# Editing a nanobody against a JAB domain-containing protein

Target, a JAB domain-containing protein from a Planctomycetota bacterium (possibly one domain of it): MFSLYTPAIENLHRKRFTLRISQKDHDEMSVSAEAEHPEECCGLLFSGPENTEVVPMPNLQNQLHAENPETYKRDARTAYYMDARELERIRDEKQAGGMALAAIYHSHPEEKSYFSATDSEAAAPFGEPNLPGVAYLVYSVIDGKVADLKAFDWSGTEKRYTEVPLEIEDPGT

Starting nanobody: QVQLVESGGALVQPGGSLRLSCAASGFNIRNFITRWYRQAPGKEREWVAGMIPLGGGISYEDSVKGRFTISRDDARNTVYLQMNSLKPEDTAVYYCNVFTQDNYWGQGTQVTVSS

A model of the two together, with the target as the first chain:
Amino acid sequence: MFSLYTPAIENLHRKRFTLRISQKDHDEMSVSAEAEHPEECCGLLFSGPENTEVVPMPNLQNQLHAENPETYKRDARTAYYMDARELERIRDEKQAGGMALAAIYHSHPEEKSYFSATDSEAAAPFGEPNLPGVAYLVYSVIDGKVADLKAFDWSGTEKRYTEVPLEIEDPGT
Amino acid sequence: QVQLVESGGALVQPGGSLRLSCAASGFNIRNFITRWYRQAPGKEREWVAGMIPLGGGISYEDSVKGRFTISRDDARNTVYLQMNSLKPEDTAVYYCNVFTQDNYWGQGTQVTVSS
């Protein structure tokens, strides 16, 4: 079983709404989420036939806020921003190695794991997924520790991102 | 000070063309998601076209595909909507939008397509 899903089958039908990640990937993303507290972390989860890979990404939100505070009113405590060119470069590199972008993760310091209106609009600015087949993982980090994790995926029926069941797989599976 | 100003709305006959402009000040529009919306009388505002920054994708609402073209002139800090083969159902106030994690709107420009 792949850590998340086989992209071609799951993208076509979404027969299963349960997202699966490995304990190893969960631990790696949790380290980032706790290390960046009280700021949001962000990054990428790739999946291939034999393996998965977590790629932490710099959160550029403080730089955007400092350069343009009237346009980017939030700092990294309440928002994240990944460089779109770097994301594309990494995705192309991983795709050449047989791995697909399966999820984007970020953290909510001192807040619950929800998919905000801002997150939704950034993920589907034109009413359809900007990154088809990519799920979103949101970590809640309370007092510097991961307190919760939720997964969100596009619902073709509801035309929006909805919470989906998430399972963290044991290393022996 | 962030400001968006639409212009170019007019009365045209069916089958005609218009080019709408959205001039931005206070920020560089090339760096942000830019969108056109429209609102017909008695209806909700609907998305029409959008552009991802920095060479990203362009997308259109189904009913305008092949007739409308969104574009950007970075030197003028302006986004355009070229509207061809206009139909009466395209009659609306057209709004420019920039999404930066917050939404910024212009005041709109009226397009009327009537015989």
């Amino acid at each position: 079983m792949f850590s998340l899903y086989t992209p071609a089958i799951e993208n076509l039908h979404r027969k299963r709404f349960t997202l699966r990640i490995s304990q190893k990937d969960h631990d790696e993303m949790s380290v980032s989420a706790e290390a960046e507290h009280p700021e949001e972390c962000c990054g990428l989860l790739f999946s291939g036939p034999e393996n998965t890979e977590v790629v932490p990404m710099p959160n550029l939100q403080n730089q955007l806020h400092a350069e343009n505070p009237e346009t980017y009113k939030r700092d990294a405590r309440t928002a994240y921003y990944m460089d779109a060119r770097e994301l594309e470069r990494i995705r192309d590199e991983k795709q050449a190695g047989g791995m697909a972008l399966a999820a984007i993760y970020h953290s909510h310091p001192e807040e619950k794991s929800y998919f905000s209106a801002t997150d939704s609009e950034a993920a589907a600015p034109f009413g359809e997924p900007n990154l088809p087949g990519v799920a979103y993982l949101v970590y809640s980090v309370i007092d510097g520790k991961v307190a919760d994790l939720k997964a969100f995926d596009w619902s073709g029926t509801e035309k929006r991102y909805t919470e989906v069941p998430l399972e963290i797989e044991d290393p022996g599976t | 000070q962030v400001q968006l100003v639409e212009s170019g709305g007019a009365l045209v006959q069916p089958g005609g063309s218009l080019r709408l402009s959205c001039a931005a000040s206070g920020f560089n529009i090339r760096n942000f998601i830019t969108r056109w919306y429209r609102q017909a009388p008695g209806k909700e505002r609907e998305w029409v076209a959008g552009m991802i920054p920095l060479g990203g994708g362009i997308s259109y609402e189904d009913s305008v595909k092949g007739r409308f073209t969104i574009s950007r002139d970075d030197a003028r800090n302006t986004v355009y909507l070229q509207m061809n083969s206009l139909k009466p159902e395209d009659t609306a106030v057209y709004y420019c939008n920039v999404f930066t994690q917050d939404n910024y709107w212009g005041q709109g420009t009226q397009v009327t397509v009537s015989s």

The site combines helices and loops. In the starting design, CDR1 lies against target Thr71 and Tyr72, CDR3 reaches target Gln61, Arg74 and Glu121, and binder Ile33, Arg35, Trp47, Ile52 and Ser59 surround target Phe126.

All structures and outcomes are computed rather than measured, with each effect judged by comparing how modelled interfaces score. Numbering runs sequentially along each chain, without an antibody scheme, and residues not labelled as the target's belong to the binder. Each variant is made from, and compared with, the best design so far.

## Asn27, Met35 and Leu51

Asparagine in place of Phe27, methionine in place of Arg35 and leucine in place of Met51 are together predicted to be strongly deleterious. The variant cannot be placed reliably on the target, so its contacts are unknown. Beforehand, Arg35 in CDR1 forms a salt bridge with target Glu121, hydrogen-bonds to the target Pro125 backbone and rests on target Phe126. Phe27 and Met51 make only marginal contact, so losing the arginine is the likeliest cause, though it is not isolated.

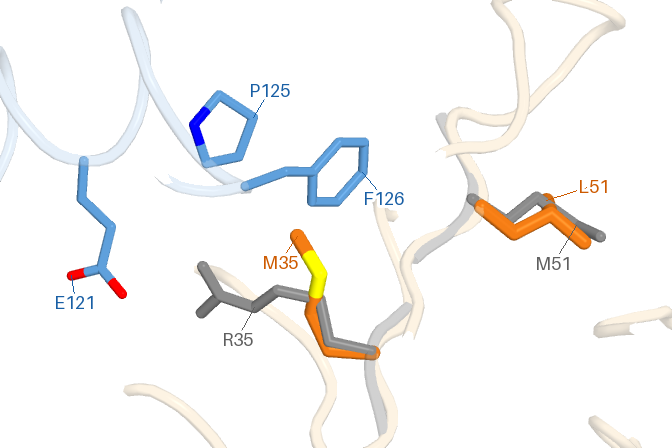
Met35 and Leu51 are overlaid on the earlier pose near target Glu121, Pro125 and Phe126, with old side chains gray, new ones orange and target residues blue. The close-ups each come from a single predicted structure, whose polar contacts are dashed; the text follows the consensus of the predictions, so the two can differ.

## Ser101

Serine in place of Gln101 reduces predicted binding. This CDR3 glutamine hydrogen-bonds to target Gln61 and the target Tyr80 backbone, and lies against target Thr118. Serine only grazes target Arg74 and Thr118, and is probably too short to replace the amide's bonds.

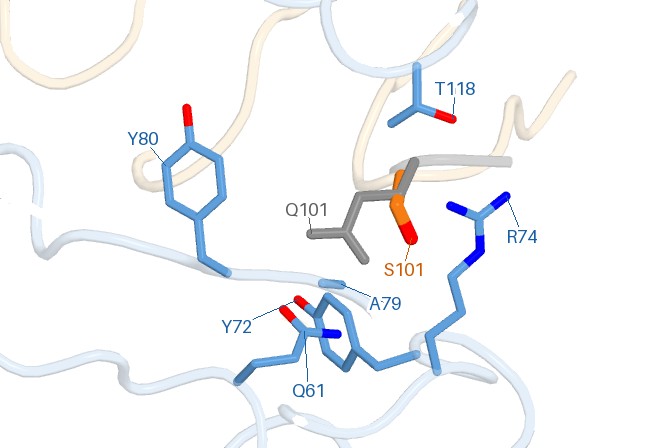
Serine replaces Gln101 near target Gln61, Arg74, Tyr80 and Thr118.

## Tyr26

Tyrosine in place of Gly26 is computed to be favorable and is carried forward. Both residues merely brush target Asn68 and Thr71 from CDR1, and framework Val2 loses its contact with target Glu70. The contacts do not explain the gain.

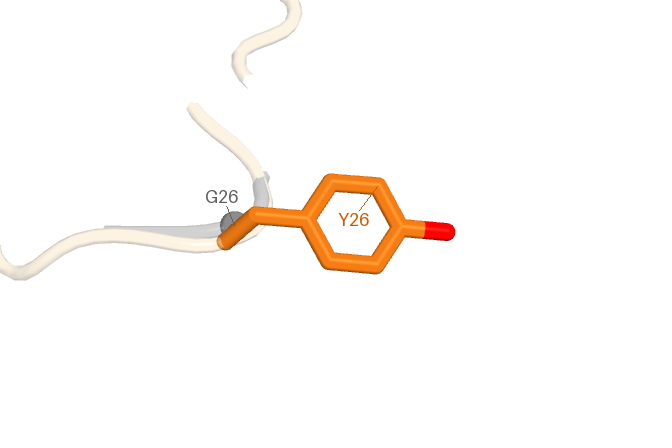
Tyrosine replaces Gly26, with no target residue near enough to draw.

## Arg56, Arg57 and Asn101

With arginine in place of both Gly56 and Gly57, and asparagine in place of Gln101, predicted binding is improved, and all three edits are kept. Neither CDR2 glycine has a steady partner, whereas Arg56 forms salt bridges with target Glu88 and Asp92, and Arg57 hydrogen-bonds to the target Asn130 backbone.

Asn101 retains the bond to target Gln61, makes backbone-mediated bonds with target Arg74 and Tyr80, and fits against target Ala79 and Thr118. Positive charge facing an acidic helix and a compact amide may both help, but their shares cannot be separated.

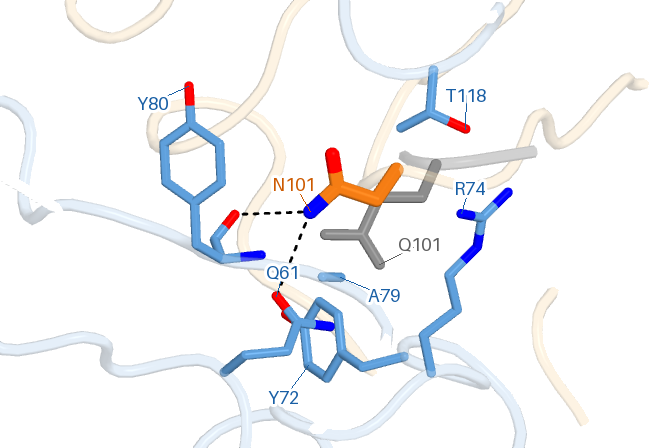
Asparagine replaces Gln101 among target Gln61, Arg74, Ala79, Tyr80 and Thr118.

## Asp103

Aspartate in place of Asn103 is inferior by the score. The CDR3 asparagine hydrogen-bonds to target Glu121. Aspartate has a similar shape but lacks the amide donor and sets a negative charge beside that glutamate, probably trading attraction for repulsion.

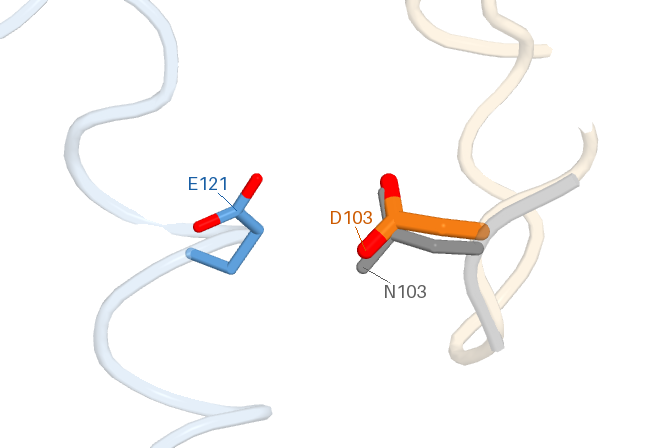
Aspartate replaces Asn103 beside target Glu121.

## Gln30, Tyr34 and Tyr103

Glutamine in place of Arg30, with tyrosine in place of both Thr34 and Asn103, is computed to be unfavorable. Gln30 removes a positive charge near target Arg85, and position 34 hardly meets target Phe126 either way. Tyr103 gives up the bond to target Glu121, while Phe32 comes away from target Leu64 and Tyr81. These losses may outweigh any relief of repulsion.

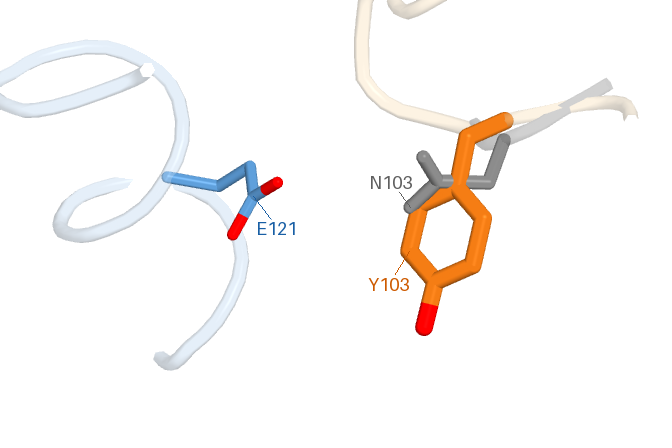
Tyrosine replaces Asn103 near target Glu121.

## Gly99

Glycine in place of Phe99 sharply reduces predicted binding, and no dependable model of the complex emerges. The phenylalanine ring covers target Glu121 and Ala122 on a helix. Glycine removes that surface and may also make CDR3 more flexible.

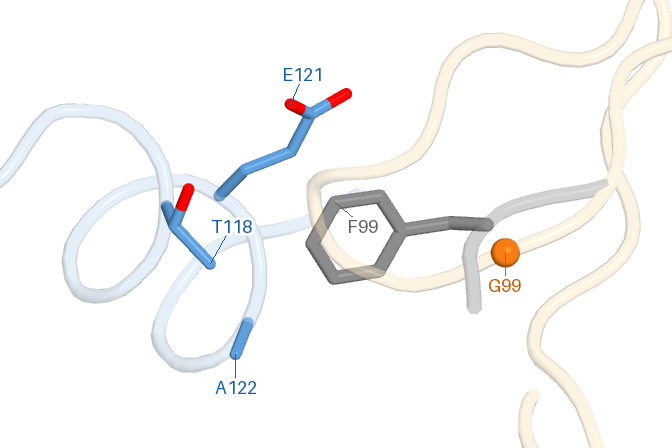
Glycine in place of Phe99 is overlaid on the earlier pose by target Thr118, Glu121 and Ala122.

## Arg31 and Thr52

Arginine in place of Asn31 and threonine in place of Ile52 are predicted to be beneficial as a pair, and both join the best design so far. Arg31 in CDR1 preserves the backbone hydrogen bond to target Tyr81 and adds a salt bridge with target Glu67. Thr52 sits against target Phe126, as isoleucine does.

Elsewhere, Pro53 meets target Ala84 and Arg57 pairs with target Glu128. The new charge pairs plausibly explain the gain, although neither edit is tested alone.

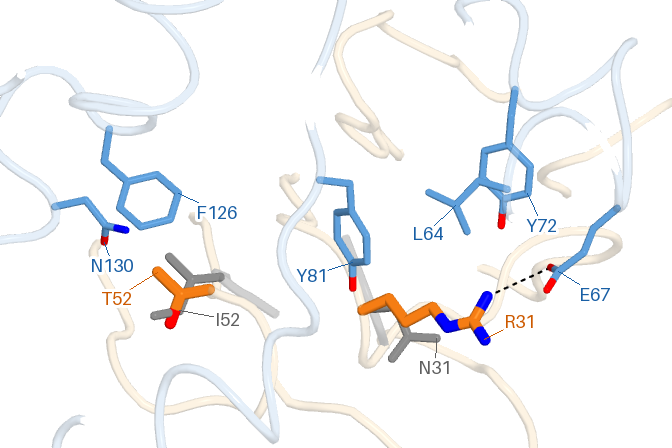
Arginine replaces Asn31 and threonine replaces Ile52, with target Glu67, Tyr81 and Phe126 nearby.

## Gln53, Leu57 and Ser100

Predicted binding is essentially unchanged with glutamine in place of Pro53, leucine in place of Arg57 and serine in place of Thr100, and the edits are not kept. Contact loosens between position 53 and target Ala84, and between position 100 and target Tyr72. Leu57 exchanges the salt bridge to target Glu128 for packing against target Phe126 and Asn130. Gains and losses may roughly cancel.

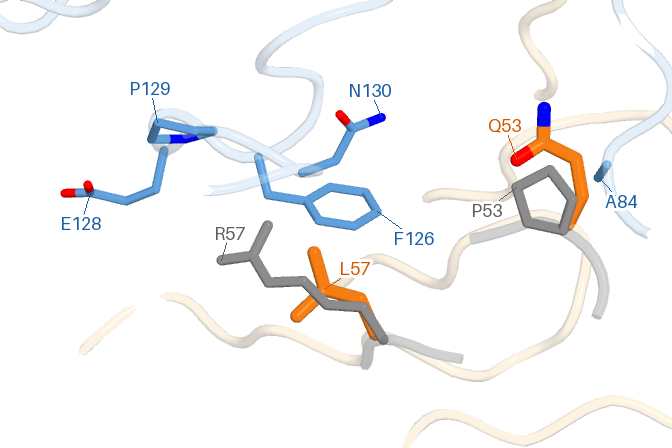
Leucine replaces Arg57 and glutamine replaces Pro53 near target Ala84, Phe126, Glu128 and Asn130.

## Leu57

On its own, leucine in place of Arg57 is predicted to be neutral, so arginine stays. The salt bridge with target Glu128 again gives way to contact with target Phe126 and Asn130, suggesting that nonpolar packing can substitute for this charge pair.

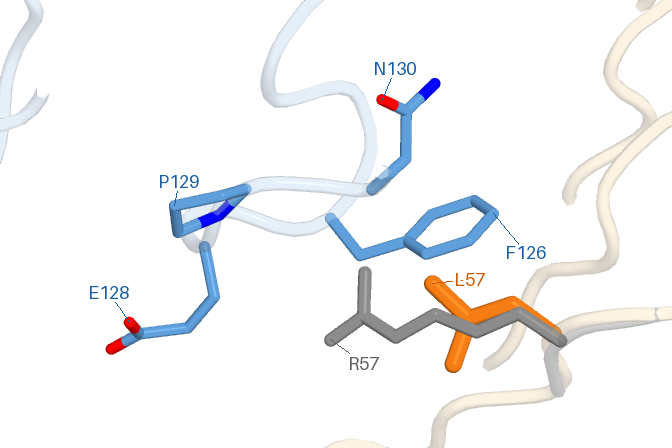
Leucine replaces Arg57 beside target Phe126, Glu128, Pro129 and Asn130.

## Ser26 and Ser100

Serine in place of both Tyr26 and Thr100 is about equal by the score and is not adopted. Where tyrosine only skims the surface, Ser26 lies against target Thr71 and makes a backbone hydrogen bond to target Tyr72. Ser100 loses most of threonine's contact with that same target tyrosine. Position 26 apparently does not need an aromatic ring in this combination.

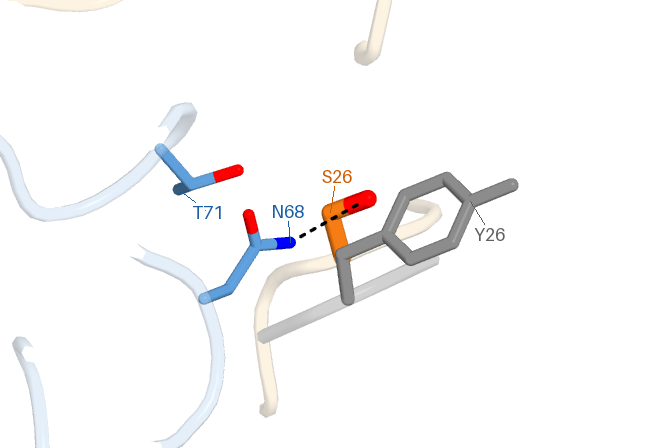
Serine replaces Tyr26 near target Asn68 and Thr71.

## Asp52, Met59 and Met99

Aspartate in place of Thr52, with methionine in place of both Ser59 and Phe99, is predicted to be deleterious. Both methionines keep their predecessors' partners, with Met59 adding target Glu128 and Met99 adding target Pro125. Asp52, however, largely loses contact with target Phe126. A carboxylate may suit that aromatic surface poorly, though the loss of the Phe99 ring could also matter.

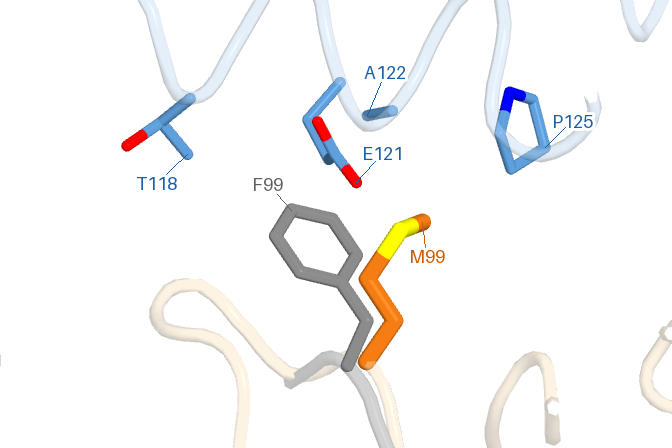
Methionine replaces Phe99 by target Thr118, Glu121, Ala122 and Pro125.

## Tyr32 and Gly59

The variant with tyrosine in place of Phe32 and glycine in place of Ser59 is far inferior by the score. Phe32 in CDR1 nestles among target Leu64, Tyr72 and Tyr81. Tyrosine keeps the aromatic partners and hydrogen-bonds to target Tyr72, but loses target Leu64. Gly59 scarcely reaches target Phe126, which serine rests on, and the bridge from Arg31 to target Glu67 disappears. The added hydroxyl may displace CDR1, but either edit could be responsible.

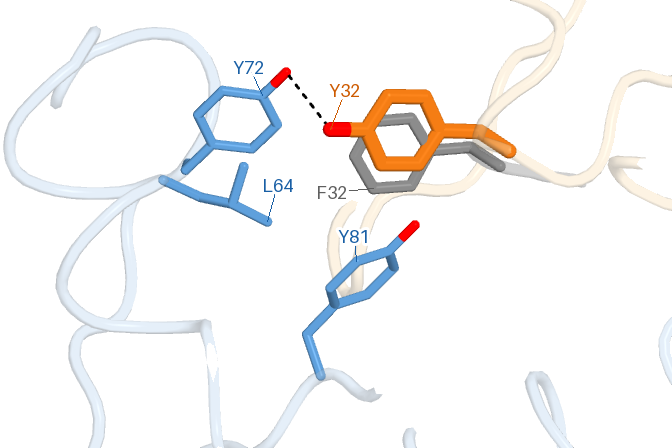
Tyrosine replaces Phe32 among target Leu64, Tyr72 and Tyr81.

## Leu32 and Lys59

Leucine in place of Phe32 and lysine in place of Ser59 together reduce predicted binding. Lys59 stays on target Phe126 and gains a salt bridge with target Glu128. Leu32 loses target Leu64 and Tyr81 and only grazes target Tyr72, so the lost ring packing probably outweighs the added charge pair.

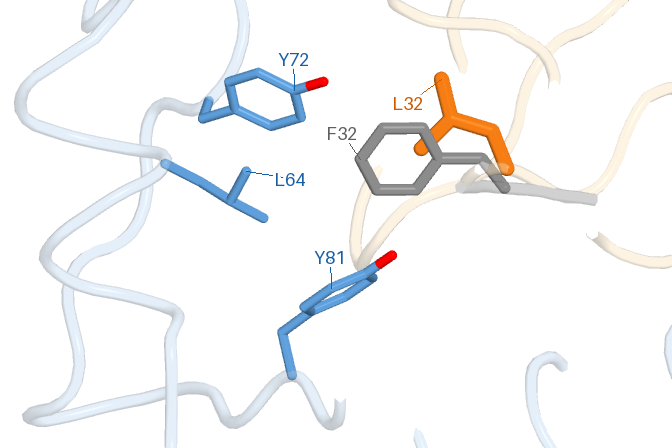
Leucine replaces Phe32 near target Leu64, Tyr72 and Tyr81.

## Ile32, Lys57 and Arg99

Isoleucine in place of Phe32, lysine in place of Arg57 and arginine in place of Phe99 are computed to be highly unfavorable together. Like leucine, Ile32 retains only slight contact with target Tyr72. Lys57 bonds to the target Pro129 backbone instead of pairing with target Glu128, and Arg56 loses its bridge to target Asp92. Arg99 keeps the helix contacts and adds a salt bridge with target Glu121, which apparently cannot offset the other changes.

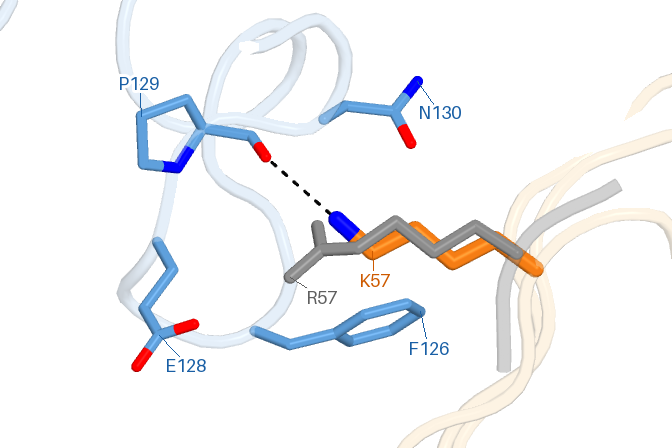
Lysine replaces Arg57 beside target Phe126, Glu128, Pro129 and Asn130.

## Tyr31 and Leu33

With tyrosine in place of Arg31 and leucine in place of Ile33, predicted binding is greatly reduced. Tyr31 holds the backbone bond to target Tyr81 but swaps the salt bridge with target Glu67 for packing and a hydrogen bond with target Arg85. Leu33 contacts target Pro125 and Phe126, as isoleucine does. The lost bridge is a plausible cause, though altered branching at position 33 may contribute.

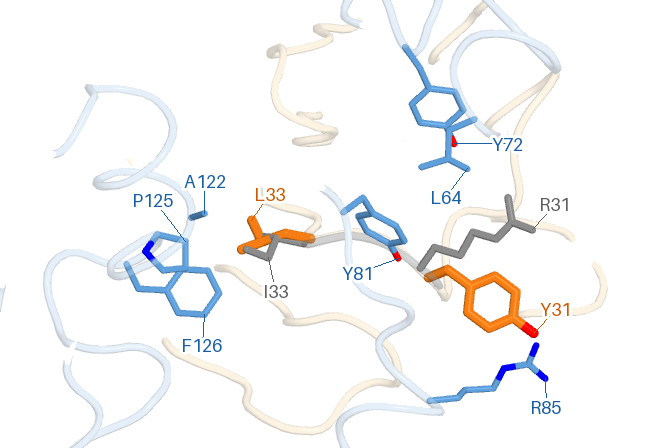
Tyrosine replaces Arg31 and leucine replaces Ile33 near target Tyr81, Arg85, Pro125 and Phe126.

## The resulting design

The overall best design carries Tyr26, Arg31, Thr52, Arg56, Arg57 and Asn101. It is far superior to the start by the score, and its interface is modelled with confidence.

Its sequence: QVQLVESGGALVQPGGSLRLSCAASYFNIRRFITRWYRQAPGKEREWVAGMTPLGRRISYEDSVKGRFTISRDDARNTVYLQMNSLKPEDTAVYYCNVFTNDNYWGQGTQVTVSS

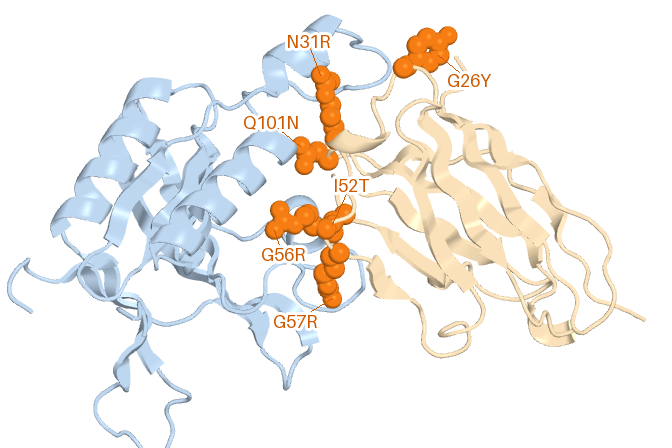
The whole complex shows the target in pale blue, the binder in pale orange and the edited side chains as orange spheres.

## What this target wants from a binder

The predictions favor phenylalanine at position 99, over target Glu121 and Ala122, and at position 32, among target Leu64, Tyr72 and Tyr81. Every variant replacing either ring fares worse, although only Gly99 is tested alone. They also favor keeping target Phe126 enclosed by Ile33, Arg35, Trp47, Thr52 and Ser59.

The preferred models meet the target's acidic residues with arginines: Arg31 at target Glu67, Arg35 at target Glu121, and Arg56 at target Glu88 and Asp92. Position 57 accepts arginine or leucine. Amides suit position 101, facing target Gln61, and position 103, facing target Glu121.

The predictions argue against serine at 101, glycine at 99 and negative charge at 103. They also discourage giving up the packing of Phe32, since variants that do so fall behind even when they gain a salt bridge elsewhere.